The target was the nitrous oxidase accessory protein NosL from Thermaceae.

Target sequence: MHRRTLILSLPFLLQALAAPRALRVGVEACPYCFMTILDARHAAQAVNPQGKAFSYDDPACLLDQLNGWGGPSLTAKEVYLADFAASTRTAPRWIPAEGAVLYHHPRIRTPMGSGLLAFASREALEGHLKERPERAGGRILTWVQALKEGEKRPWVPADILSPPKAP

Starting nanobody, numbered sequentially along the chain: ELQLVESGGGLVQAGGSLTVSCAASGFTLSYYVVGWSRQAPGKERELVAYIRTNGDTNYEDTVKGRFTISRDNAKNTLYLQMNSLKPEDTAMYYCARLRHRGLGMPYWGQGTQVTVSG

Predicted starting complex, target first:
Amino acid sequence: MHRRTLILSLPFLLQALAAPRALRVGVEACPYCFMTILDARHAAQAVNPQGKAFSYDDPACLLDQLNGWGGPSLTAKEVYLADFAASTRTAPRWIPAEGAVLYHHPRIRTPMGSGLLAFASREALEGHLKERPERAGGRILTWVQALKEGEKRPWVPADILSPPKAP
Amino acid sequence: ELQLVESGGGLVQAGGSLTVSCAASGFTLSYYVVGWSRQAPGKERELVAYIRTNGDTNYEDTVKGRFTISRDNAKNTLYLQMNSLKPEDTAMYYCARLRHRGLGMPYWGQGTQVTVSG
């Protein structure tokens, strides 16, 4: 479908390789929590300076990896979030994180328990809340605000205060 | 095989100092949030300090300013420098790879006893 062809110029090839990468639901695993990504509506993607893409099953996993709560060091040159309203379980509609509207409600069930959803616009969020009014009363954040809040406490619920349990 | 081996515990007088160490094998310390917990007889276990993968540190209020957590990535070893020790610091000290939700593999060592007299 998007095969850019045997008529390749270097700019087109580089753009195709650097675009947000398609997510292979049911195959790819999150590098933070190691869970297979089963619901693309919650997915996130980071692209490092070398152009390698990493897929996450929850925006919180990426936020927490960036804030040092686990996983290898990551420098993210580009970040994409699935628009919850426009994505399906099998296909994300990627949006740049810097333009996303994040919504947090502690009772929203998400793959890693963060209660975070991402939307392409305020209008998309408001449409979702009309469909799911029981989710009202949460907080709206930007990506930068979510990163800042994650500096003090991880977005993925973690038992930092409990002693470790035996394997 | 994953292992955490604590050492350096002992008897020390109040006001003294002690460093406990934790040698990790089978995994890379710097990829995990790692820390120290302690348990005194008859008490619940409590987190004392932890260090994040980016190097940021956190301390329980009762030890802040007296204890210093550090990590030597080349030796894959975690440290806790304890100064101005008090009798209430007496406990078994455990090195831990702290659990993340969904990561599923918390792990700790056998502990090293610190006893503060006087």

All structures, and all verdicts on whether binding rose, fell or held, were computed rather than measured.

The first mutant carried Asn54Gln in CDR2, where the asparagine had hydrogen-bonded to the backbone of target Asn67 and rested against Gly68. My read of the prediction was a probable loss in affinity. The glutamine could not be placed reliably, but its extra methylene may have carried the amide past its backbone partner.

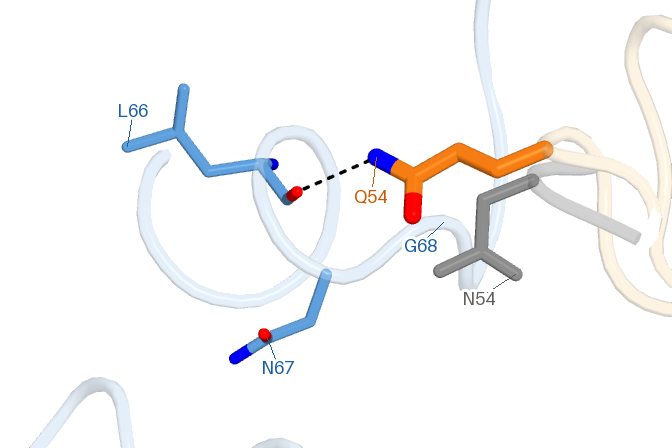
Asn54Gln, with the old side chain in gray, the new one in orange and target Leu66, Asn67 and Gly68 in blue. Dashes in these pictures mark polar contacts in a single prediction; the description keeps to bonds found in a majority of the models.

Asn54Tyr put an aromatic ring in place of the same contact with target Asn67 and Gly68. This mutant behaved as a compromised binder in the calculations. No dependable structure emerged, though the ring was plausibly too bulky for a site so near the target backbone.

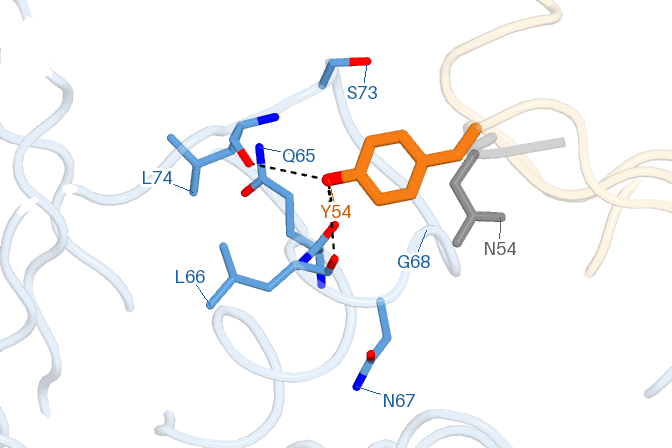
Asn54Tyr beside target Gln65 through Gly68, Ser73 and Leu74.

Arg52Met replaced a CDR2 arginine that had hydrogen-bonded to the backbones of target Asn67 and Glu151 while lying against Gly68 and Trp69. Our model estimated that it greatly diminished binding. The new contacts were uncertain. Methionine is long and flexible but cannot donate hydrogen bonds to backbone carbonyls, which probably mattered here.

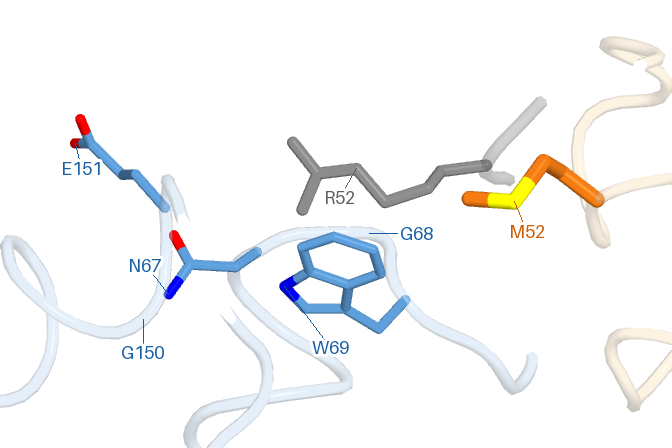
Arg52Met with target Asn67, Gly68, Trp69 and Glu151.

Pro106Asp changed a CDR3 proline that had made no consistent contact with the target. The prediction marked it as affinity-reducing. With the bound arrangement unresolved, contacts offered no explanation, although the proline may have helped to shape the loop.

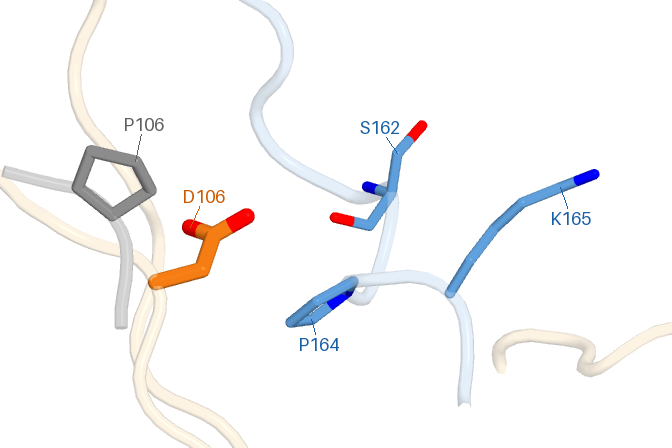
Pro106Asp near target Ser162, Pro164 and Lys165.

In CDR1, Tyr31Thr shortened a residue that had leaned on target Pro72 and shared a backbone-to-backbone hydrogen bond with Gly71. I read the computed result as a likely drop in affinity. The model did not settle on a pose. Threonine could in principle make the same backbone bond, so loss of the ring against the proline seemed the likelier cause.

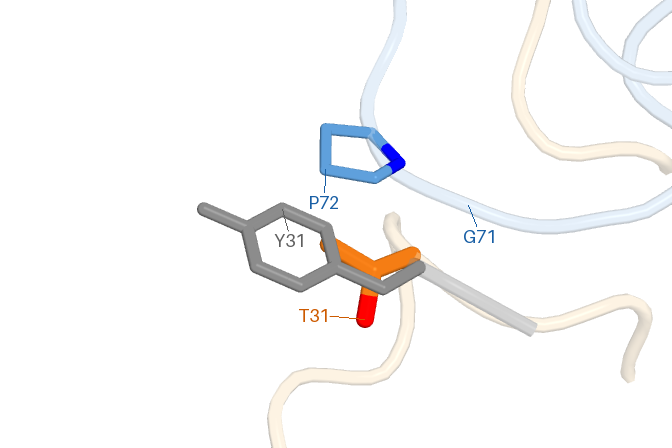
Tyr31Thr next to target Gly71 and Pro72.

Arg52Leu put a branched hydrocarbon where the binder's arginine had bridged the backbones of target Asn67 and Glu151. The mutant was modelled as a severely compromised binder. Its geometry was unreliable, but as with methionine, a nonpolar side chain apparently could not make up for the charged, hydrogen-bonding tip.

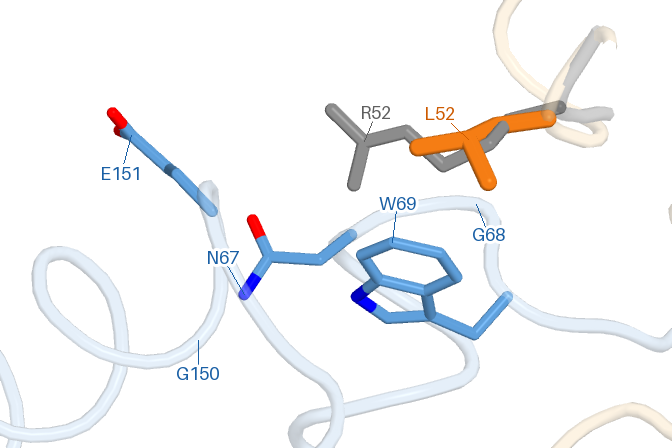
Arg52Leu laid onto the earlier design's pose, with target Asn67, Gly68, Trp69 and Glu151.

Arg101Pro replaced a CDR3 arginine that had rested against target Pro157. Our model estimated a large boost in binding, and this mutant succeeded the starting nanobody as the working design. The proline sat against target Val156 and Ala158. Its compact, nonpolar ring probably suited these hydrophobic neighbors better than a long charged chain, and it may also have stiffened CDR3 in a useful shape.

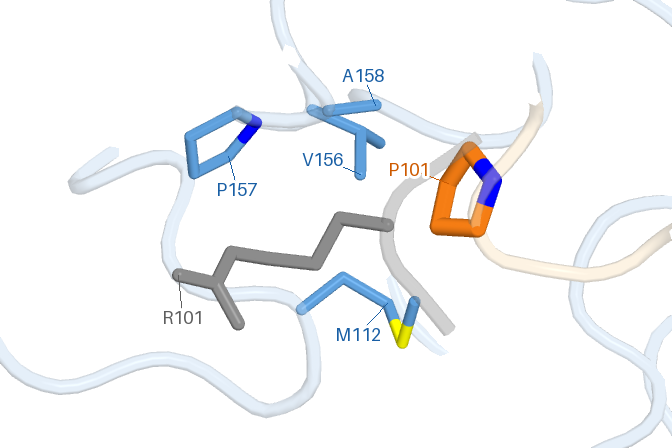
Arg101Pro among target Met112, Val156, Pro157 and Ala158.

On that background, Leu98Tyr enlarged a CDR3 residue that had only grazed target Ile160 and Leu161. The computed annotation was strongly affinity-reducing. No trustworthy pose was found. The leucine's light contact need not have meant spare room, and a larger ring with a polar hydroxyl may have fitted poorly there.

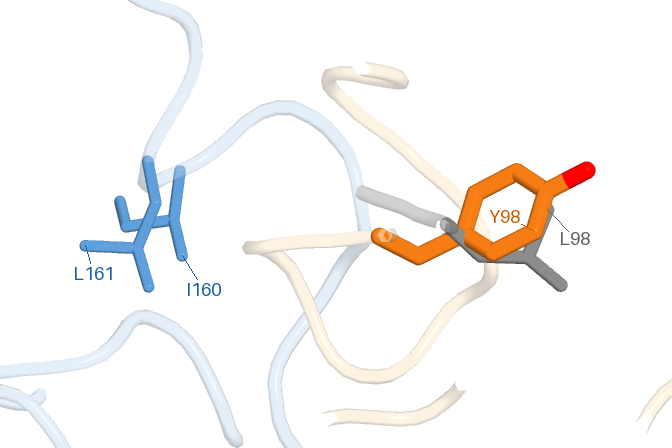
Leu98Tyr facing target Ile160 and Leu161.

Asn54Thr placed a small, branched residue at the CDR2 contact with target Asn67 and Gly68. My read of the prediction was probably no real difference, and the working design kept its asparagine. Threonine still touched Gly68 but lacked the bond to Asn67. Elsewhere, binder Pro106 gained contact with target Pro164, while binder Arg52 and Thr53 lost hydrogen bonds to the backbones of target Glu151 and Gly71, respectively. Set beside glutamine and tyrosine, this suggested that small size mattered more at position 54 than the particular hydrogen bond.

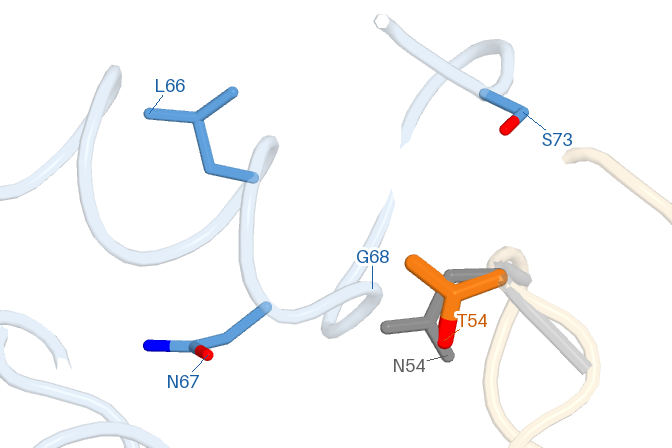
Asn54Thr with target Leu66, Asn67, Gly68 and Ser73.

Gly102Leu added a side chain where CDR3 had just brushed target Cys33 and Phe34. In the model, the mutant behaved as a much poorer binder than the working design. The leucine lay against target Cys33 and Met35, and binder Pro106 reached target Pro164, so the contacts did not explain the loss. The loop may have needed a backbone conformation that glycine adopts more easily.

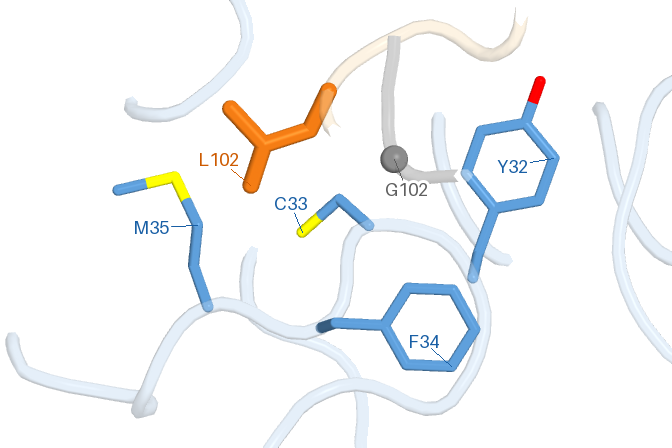
Gly102Leu alongside target Tyr32, Cys33, Phe34 and Met35.

Arg52His substituted an imidazole ring for the CDR2 side chain that bonded to target Asn67 and Glu151 and touched Gly68 and Trp69. Binding was estimated to fall sharply. The complex could not be modelled with confidence, but histidine, being shorter and mostly uncharged, was probably unable to bridge the two backbone sites.

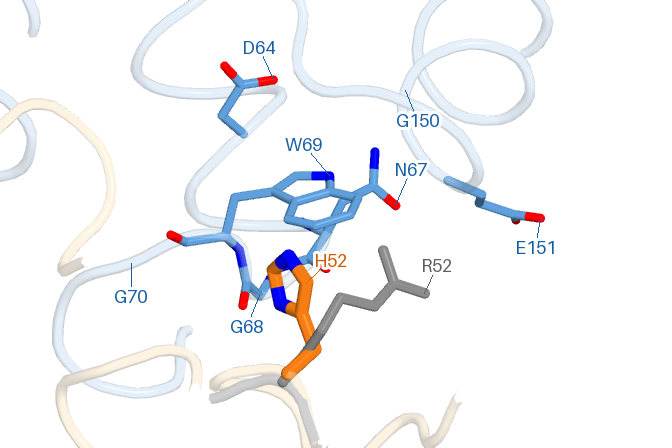
Arg52His laid onto the earlier design's pose, with target Asp64, Asn67 through Gly70 and Glu151.

Arg52Lys offered an amine in place of the guanidinium that bonded to those same target backbones. It was annotated as affinity-enhancing in the prediction and joined Arg101Pro in the working design. Lysine kept the bonds to target Asn67 and Glu151 and the contacts with Gly68 and Trp69, while binder Leu98 settled against target Ile160. The position thus seemed to need a long, positively charged hydrogen-bond donor. Its own contacts did not explain lysine's advantage, though a slimmer tip may have allowed closer seating.

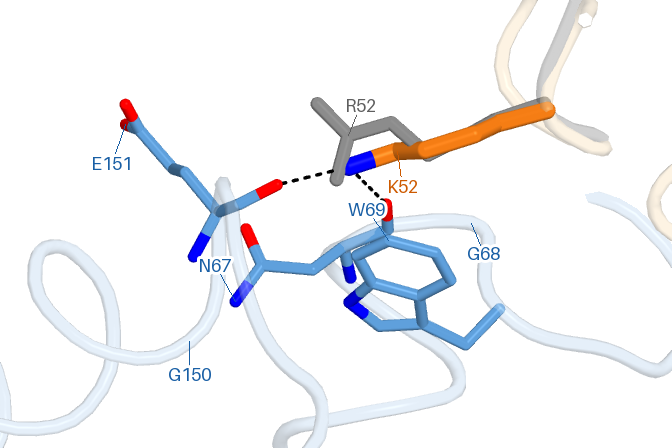
Arg52Lys with target Asn67, Gly68, Trp69 and Glu151.

Leu98Pro changed the CDR3 leucine that now lay against target Ile160. I read the prediction as a probable large loss in affinity. The new contacts could not be established. Proline may have distorted the base of the loop as well as shortening its reach, and together with the tyrosine result this pointed to a need for leucine's shape.

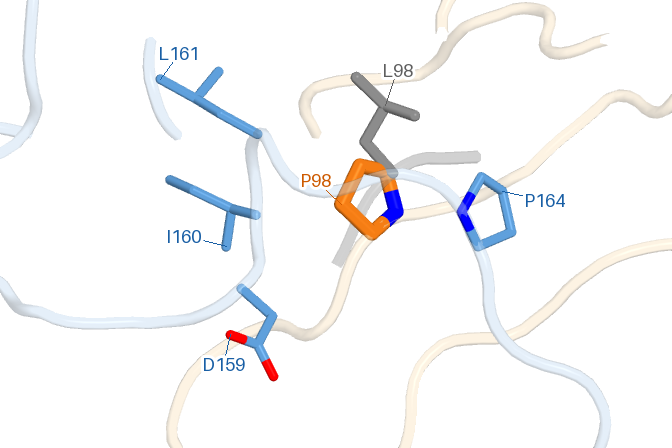
Leu98Pro near target Asp159, Ile160, Leu161 and Pro164.

Met105Gly removed a CDR3 side chain that had no lasting contact with the target. The mutant behaved as an improved binder in the calculations, and the replacement entered the working design. Glycine had no regular target partner either, so the contacts left the gain unexplained. Less bulk or greater backbone freedom may have helped neighboring residues to settle.

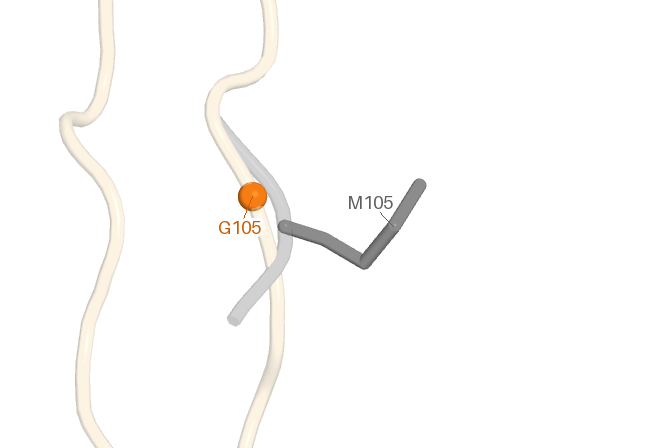
Met105Gly, with no target residue close enough to be drawn.

Tyr31Asp introduced a carboxylate where the CDR1 tyrosine had met target Pro72 and bonded through its backbone to Gly71. Our model estimated that it greatly diminished binding, so the tyrosine stayed. Aspartate preserved the backbone bond and touched both Gly71 and Pro72. As with threonine, a short polar side chain was probably a poor substitute for an aromatic face against proline, and partly burying a charge may have added to the cost.

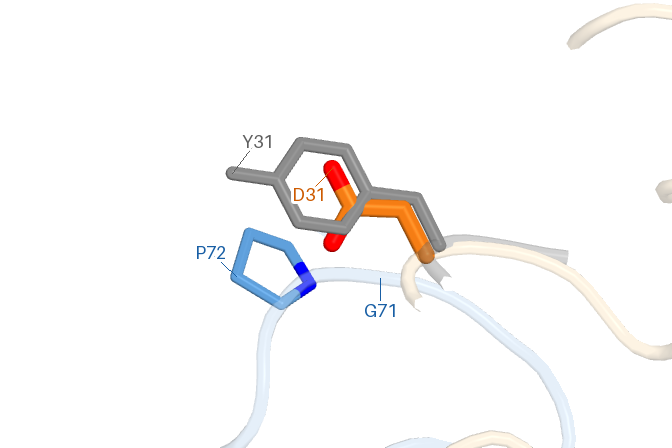
Tyr31Asp next to target Gly71 and Pro72.

The best design overall combined Arg52Lys, Arg101Pro and Met105Gly. It was predicted to bind far better than the starting nanobody, with a confidently modelled interface.

Final sequence: ELQLVESGGGLVQAGGSLTVSCAASGFTLSYYVVGWSRQAPGKERELVAYIKTNGDTNYEDTVKGRFTISRDNAKNTLYLQMNSLKPEDTAMYYCARLRHPGLGGPYWGQGTQVTVSG

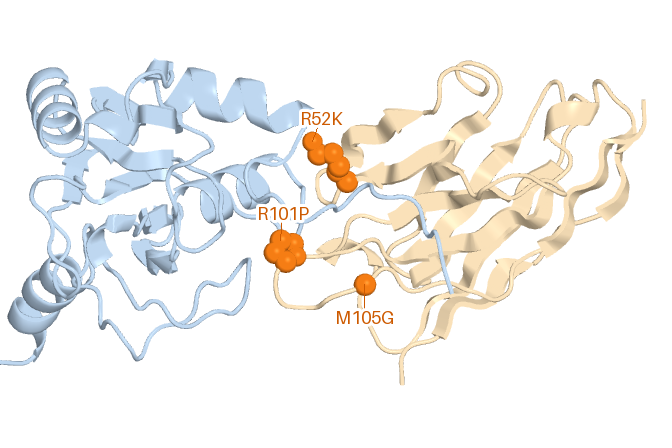
The whole final complex, with the target in pale blue, the binder in pale orange and the side chains that differ from the start as orange spheres.

The predictions favored a binder that held the target's Asn67 to Pro72 stretch through backbone hydrogen bonds and close packing. Binder position 52 called for a long cationic donor, with lysine ahead of arginine. Position 54 suited a small polar residue, either asparagine or threonine, and position 31 did best with tyrosine against target Pro72. Binder Thr53 bonded to target Gly68, and binder Val33 and Tyr50 covered target Trp69, although these positions were never varied.

Along the target's largely nonpolar Val156 to Pro164 stretch, the predictions favored binder Pro101 against target Val156 and Ala158, and binder Leu98 against target Ile160. Within CDR3 they also preferred glycine at 102 and 105 and proline at 106. Untested contacts extended the interface: binder Arg99, His100 and Leu103 met target Asp159, Tyr32 and Phe34, respectively, while framework Leu47 met target Leu161 and framework Ser37, Arg45 and Trp108 gathered around target Pro164.

The binder replacements to avoid, by these predictions, were uncharged residues at 52, larger ones at 54, short polar ones at 31, tyrosine or proline at 98, aspartate at 106, and leucine at 102, even though that leucine added contacts.